Designing a minibinder against a Microbacteriaceae 3-hydroxyacyl-CoA dehydrogenase

The target is a 3-hydroxyacyl-CoA dehydrogenase from Microbacteriaceae, or possibly one domain of it. The site is a face of beta strands and adjoining loops, where small nonpolar side chains lie among charged ones.

Target sequence: MPDPRPLVTNLARCVIEILAGARDIEQIARWVSDEVYRHLLKRCVLATRARSARSASAPRPTFSVGAVRLTEPDAGVVEAVVVMHGRARSRAVAIRLEAMGARWRATAIHVL

The starting binder, 87 residues long: MSLFEKLKELKKEVKNIKKGDAKEAFKLSKKAQDIFFKAMGGNGDDDDDDDDDDLAEEFKSLSKEEKDDFLDMMFDLFFKIFRLLSS

Predicted structure:
Amino acid sequence: MPDPRPLVTNLARCVIEILAGARDIEQIARWVSDEVYRHLLKRCVLATRARSARSASAPRPTFSVGAVRLTEPDAGVVEAVVVMHGRARSRAVAIRLEAMGARWRATAIHVL
Amino acid sequence: MSLFEKLKELKKEVKNIKKGDAKEAFKLSKKAQDIFFKAMGGNGDDDDDDDDDDLAEEFKSLSKEEKDDFLDMMFDLFFKIFRLLSS
């Protein structure tokens, strides 16, 4: 199995960027379950509508990865919390990975 | 209220949430993130605020072991809240 730590870190960054309108959700589609994809798409549509109501282009988020904690609650299951530090605030992104053959797939993602 | 008292109270609130109550779990996630952000040196809004604005100074005054304990409790809370949101 590949190392889950780079994957959860990259997914957290991508999710924050997707919700900010700076990244296309299709760039992570192969890494997420259908349920996660639909969840993120709904959040993305709502975020896009909020920005359009303000007549503003999406600002590029600037953030760095802070603390990352991973646990393995069951064989083939990884749960992680990734803290992302932006200029104005921090966001914690929680991710569950499940082994699907030789690959990890995210079966839950929440921005806390 | 001190950092550890705030975390213990929040942990108690999380423990008492009904499984599947996503609105309450989300509310508690925002409380948890606010405590974490303020302790880690986040910008305070006012000089005359309540005791929440002293969190960064309290965190700085903790021993190395106490800082590690605080971070362990914060992440434990984040994981518990995540599991409630995912149920």

Two binder helices meet the site. Helix 2 runs beside target residues Arg89 to Ala92, while helix 4 crosses the strands around the target's Val81 and Ala94.

All structures and outcomes here are computed rather than measured, with each change judged by how a model rates the predicted interface. Every variant is built on and compared with the best design so far, called the baseline.

1. Ser29Leu/Phe36Leu alters two helix 2 residues, which rest against the target's Leu112 and Val83 respectively. The variant ranks far lower, and no reliable complex is predicted. Leucine may crowd position 29 or fit poorly at 36, but the two effects cannot be separated.

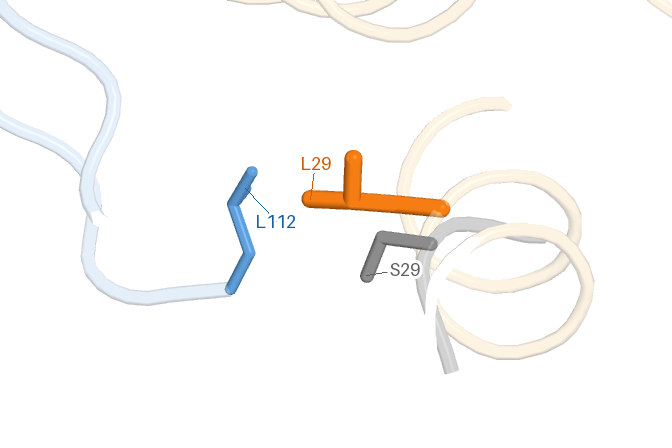
Ser29Leu beside target Leu112, with the old side chain gray, the new one orange and the target's residues blue. In every panel, a dashed line is a polar contact in that particular model; the text follows the consensus of the predictions, so the two can differ.

2. Phe37Leu/Phe82His changes both contact helices. Phe37 lies against the target's Arg89 and Ser90, and Phe82, on helix 4, sits among its Glu79, Ala94, Ile95, Arg96, Ala108 and His110. This pair ranks far below the baseline, leaving the binder's placement uncertain. Losing a broad nonpolar ring at either position could be responsible.

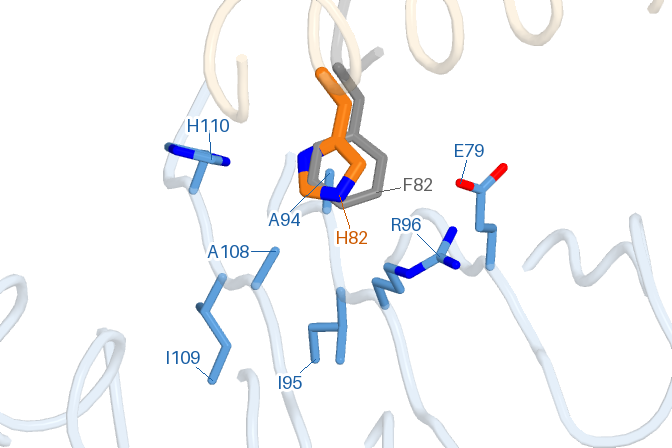
Phe82His among target residues including Glu79, Ala94, Arg96 and His110.

3. Phe82Met, alone, puts a flexible nonpolar chain into that same pocket around target Ala94. It ranks lower. Methionine still touches the target's Glu79, Ala94 and Ile95 but loses Arg96, Ala108 and His110, and helix 2 contacts shift too. Nonpolar character seems insufficient without a ring to span the pocket.

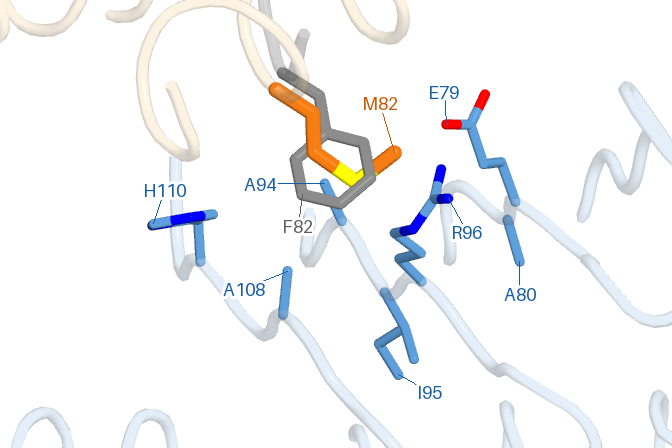
Phe82Met with target Glu79, Ala94, Ile95, Arg96, Ala108 and His110.

4. Phe75His replaces a helix 4 ring that covers the target's Ala67, Arg69, Val81 and Val83. The ranking falls steeply, and the model finds no convincing way to dock the binder. Histidine is smaller and more polar, so it probably pays a price for leaving water to cover this largely nonpolar patch.

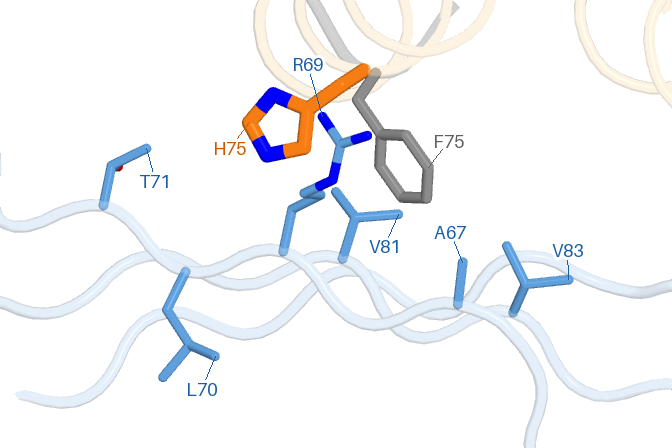
Phe75His laid onto the baseline's pose, near target Ala67, Arg69, Val81 and Val83.

5. Phe78Val shortens a helix 4 side chain that touches the target's Val81, Ala92 and Leu112. The result ranks lower. Of those partners only Val81 remains, which suggests that valine is too short to bridge the strands. Its branched shape is also generally less suited to a helix.

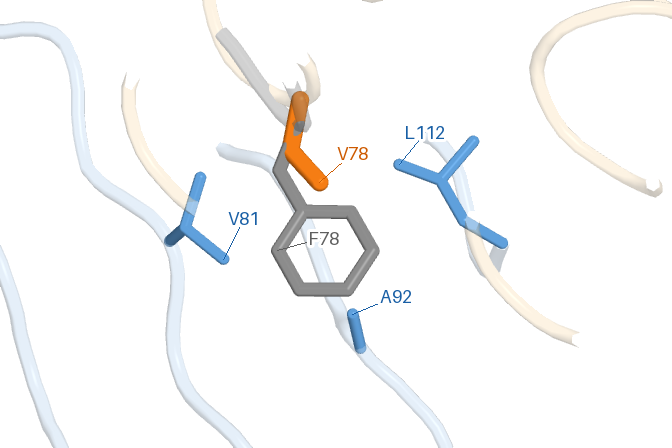
Phe78Val with target Val81, Ala92 and Leu112.

6. Phe36Met/Phe75Tyr/Phe79Tyr/Ile81Asn combines four changes. Binder Phe36 meets target Val83, Phe75 covers the patch around target Ala67, and Phe79 lies on the target's Arg69, Thr71, Glu79, Ala80 and Val81. Binder Ile81 has no lasting target contact. The combination ranks far lower and yields no dependable pose. Burying new hydroxyls may be costly, or asparagine may unsettle helix 4, but no single change can be blamed from this variant.

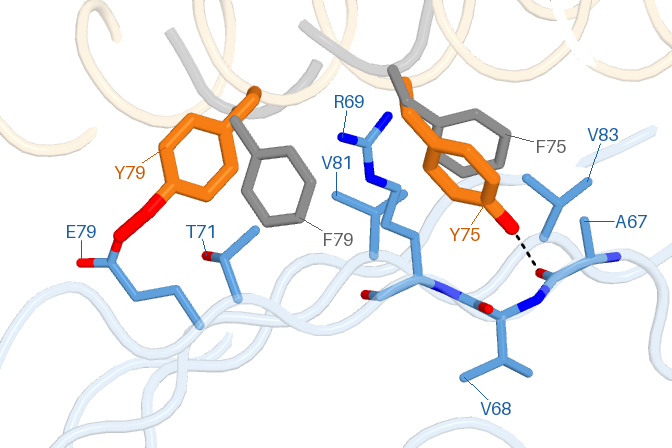
Phe79Tyr and Phe75Tyr near target Ala67, Arg69, Thr71, Glu79 and Val81.

7. Ser86Gln lengthens a loop residue near the binder's end that only grazes the target's Ala108 and His110. The ranking is essentially unchanged, and serine stays. Glutamine does settle against Ala108, but a contact at this edge apparently adds little.

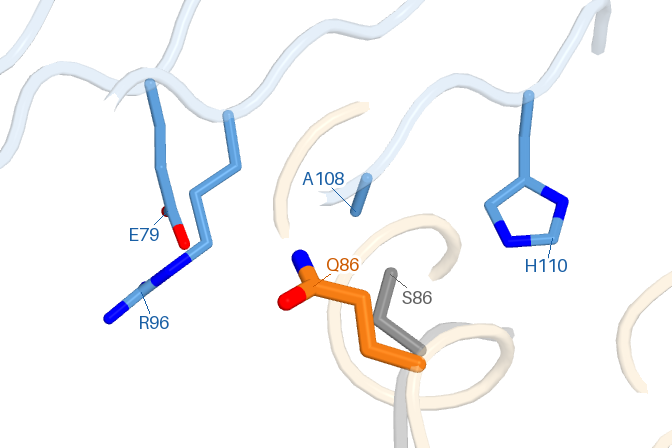
Ser86Gln with target Glu79, Arg96, Ala108 and His110.

8. Lys30Glu reverses a positive charge on helix 2 that sits near the target's likewise positive Arg89. It ranks about level with the baseline, which remains the starting design. Glutamate only brushes Arg89. Water may screen these flexible side chains enough that the sign of the charge matters little.

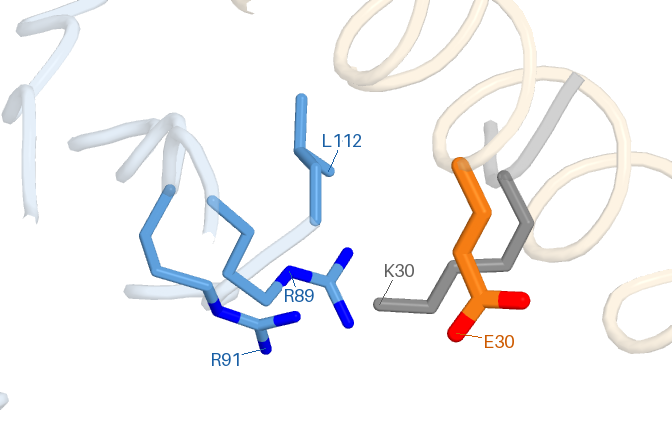
Lys30Glu with target Arg89, Arg91 and Leu112.

9. Gly41Tyr puts a large ring at a helix 2 position with no steady target contact. The variant ranks higher and becomes the baseline. Tyr41 lies against target His85, while binder Phe26 gains contact with target Leu112 and binder Gln33 rearranges its hydrogen bonds. The ring probably extends the interface, and replacing glycine may also steady the helix.

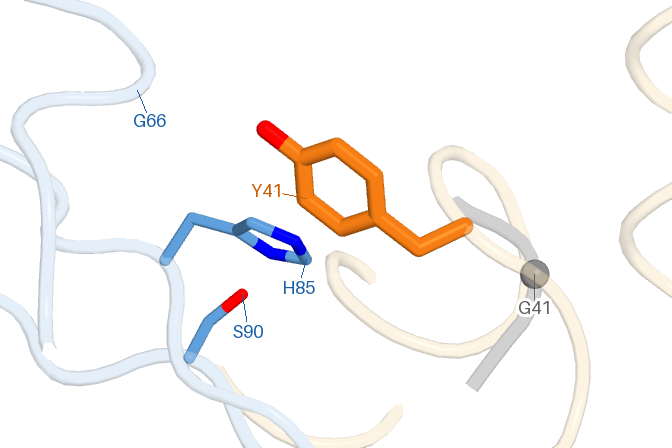
Gly41Tyr with target Gly66, His85 and Ser90.

10. Ser29Ala/Phe37Tyr removes one hydroxyl from helix 2 and adds another. In the baseline, Ser29 touches target Leu112, and Phe37 lies along the target from Arg87 to Ser90. Together they rank higher, and both are carried forward. Ala29 keeps the Leu112 contact, while Tyr37 reaches target His85 and hydrogen bonds to the backbone of Arg87. A loop with available backbone groups plausibly suits tyrosine, and alanine suits a helix, so either change may contribute.

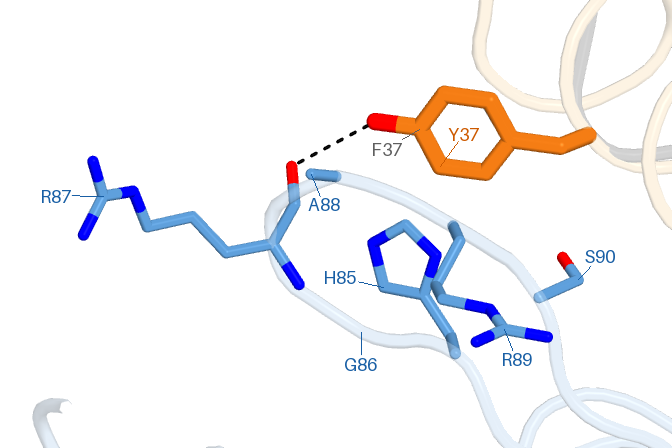
Phe37Tyr beside the target segment from His85 to Ser90.

11. Ile17Ala/Gln33Asp/Phe36Val/Lys64Gln includes two binder residues, Ile17 and Lys64, that make no regular target contact. Gln33 touches the target's Arg91, Ala92 and Leu112, hydrogen bonding to the backbone of the latter two, and Phe36 meets target Val83. The set ranks higher, so all four changes enter the baseline. Asp33 keeps the Ala92 bond and lies against target Ser90 and Arg91. Val36 hardly reaches Val83, but binder Tyr41 now contacts the target's Val83 and Gly66 and hydrogen bonds to its Ala67 backbone. A smaller residue at 36 may make room for the tyrosine, though no change is isolated here.

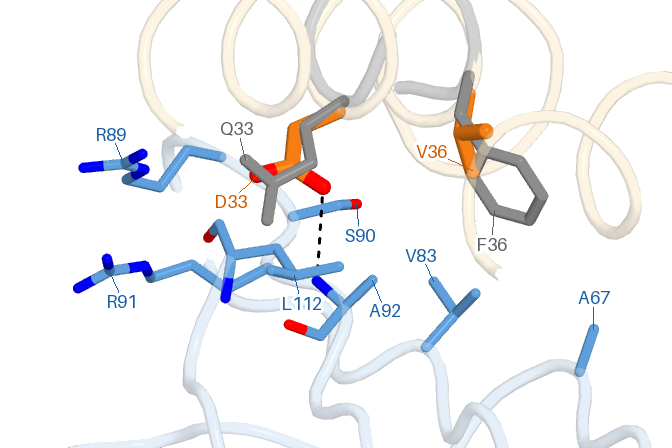
Gln33Asp and Phe36Val near target Val83, Ser90, Arg91, Ala92 and Leu112.

12. Phe82Tyr adds a hydroxyl to the ring in the pocket lined by the target's Ala94, Ile95, Ala108 and His110. This variant ranks far lower, with no trustworthy placement of the binder. The pocket probably lacks either room or a hydrogen bond partner for the extra group.

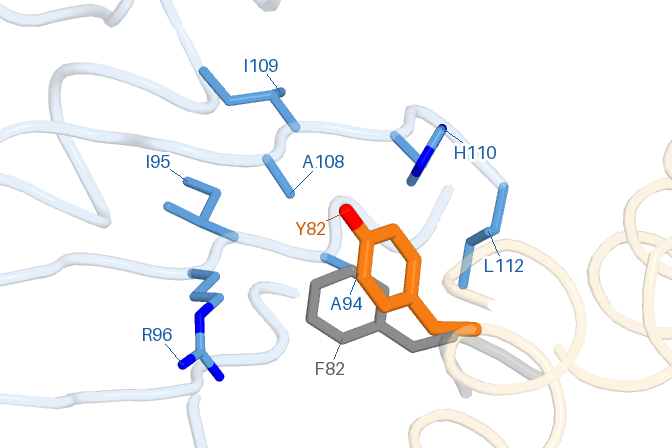
Phe82Tyr laid onto the baseline's pose, near target Ala94, Ile95, Ala108 and His110.

13. Phe75Tyr, now alone, alters the ring lying on the target's Ala67, Val68, Arg69 and Val81. It too ranks far lower, and its contacts cannot be assigned with confidence. Taken with histidine in variant 4, this suggests that the patch tolerates polar groups poorly, even on an aromatic ring.

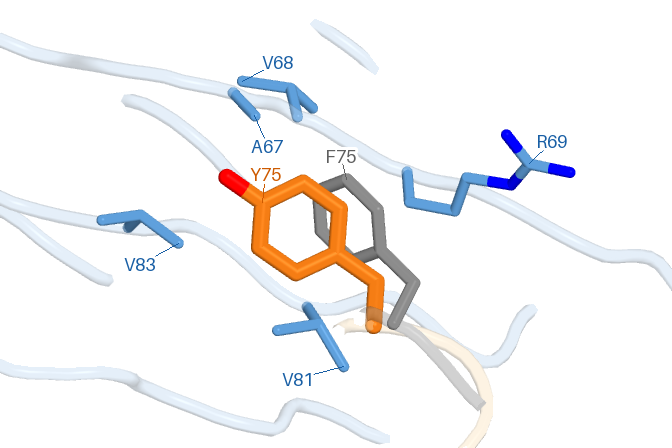
Phe75Tyr with target Ala67, Val68, Arg69, Val81 and Val83.

14. Phe82Leu substitutes a branched nonpolar chain for the ring between target Glu79 and His110. The ranking drops sharply, and the predicted complex is unreliable. As with methionine, the likely shortcoming is shape, since leucine lacks phenylalanine's reach and flat face.

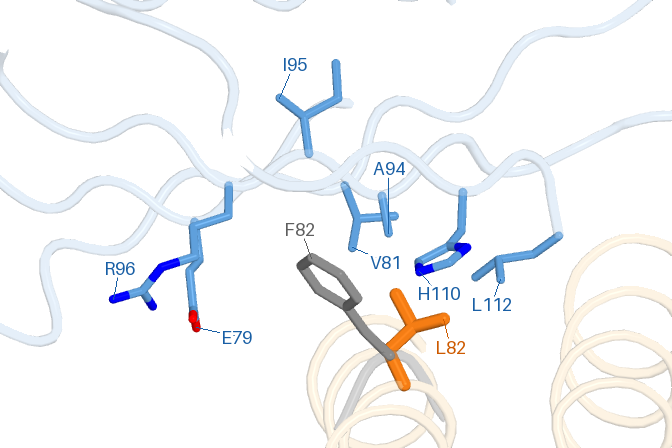
Phe82Leu laid onto the baseline's pose, near target Glu79, Ala94, Arg96 and His110.

15. Asp54Arg/Lys67Arg changes residues on binder helices 3 and 4, neither in steady contact with the target. The pair ranks far below the baseline. Neither arginine engages the target, yet binder Tyr41 loses its contacts with target Gly66 and Val83 and its bond to Ala67. The effect appears indirect, and the contacts do not reveal its cause.

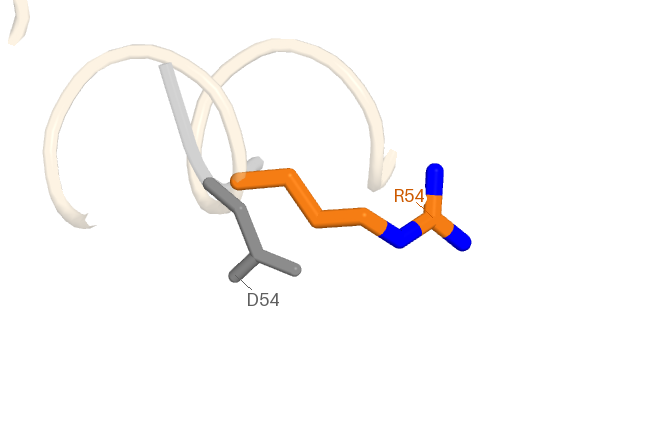
Asp54Arg, with no target residue near enough to draw.

16. Asn43Asp adds a negative charge at a binder loop position that has no lasting target contact. The ranking holds about even, and the change is not kept. Aspartate finds no target partner either, which fits the neutral result.

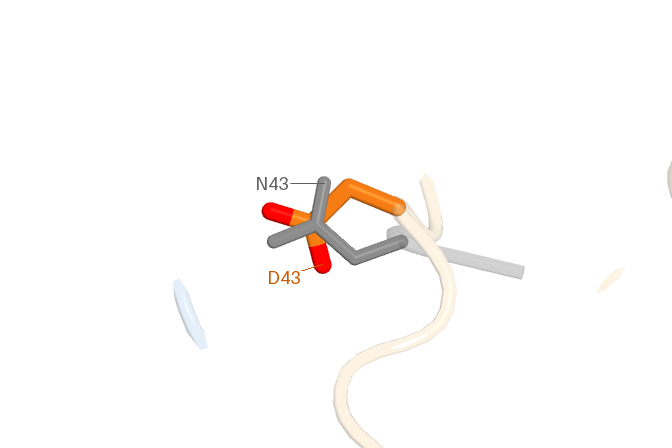
Asn43Asp, with no target residue within drawing range.

The best design overall is variant 11, which ranks far higher than the start and has a confidently predicted interface. It carries Ile17Ala/Ser29Ala/Gln33Asp/Phe36Val/Phe37Tyr/Gly41Tyr/Lys64Gln.

Final sequence: MSLFEKLKELKKEVKNAKKGDAKEAFKLAKKADDIVYKAMYGNGDDDDDDDDDDLAEEFKSLSQEEKDDFLDMMFDLFFKIFRLLSS

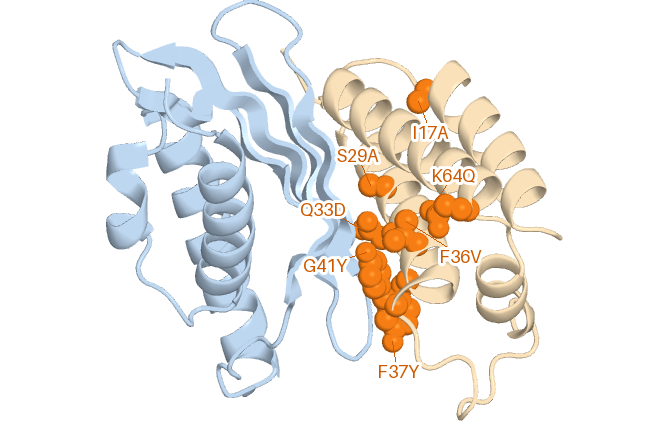
The final complex, with the target pale blue, the binder pale orange and side chains that differ from the start as orange spheres.

Against this target, the predictions favor a core of phenylalanines on binder helix 4. Phe75 covers the target's Ala67 and Val81, Phe78 bridges its Val81, Ala92 and Leu112, and Phe82 fills the pocket by its Ala94 and His110. Binder Phe79 also makes broad contact, though it is never changed alone. Binder Asp72 and Arg83 flank this core with salt bridges to target Arg69 and Glu79, whose contribution is untested.

On helix 2, the predictions favor tyrosine at 41, reaching toward target His85 and the Ala67 backbone. With support only from combined changes, they also favor tyrosine at 37 beside the target's Arg87 loop, small side chains at 29 and 36, and a residue at 33 that hydrogen bonds to the target's Ala92 backbone.

They disfavor polar rings at binder positions 75 and 82, shortening 78 to valine, aliphatic replacements at 82, and the arginine pair at 54 and 67. In these models, tyrosine fits where its hydroxyl can reach the target's backbone, while the core over the strands prefers phenylalanine.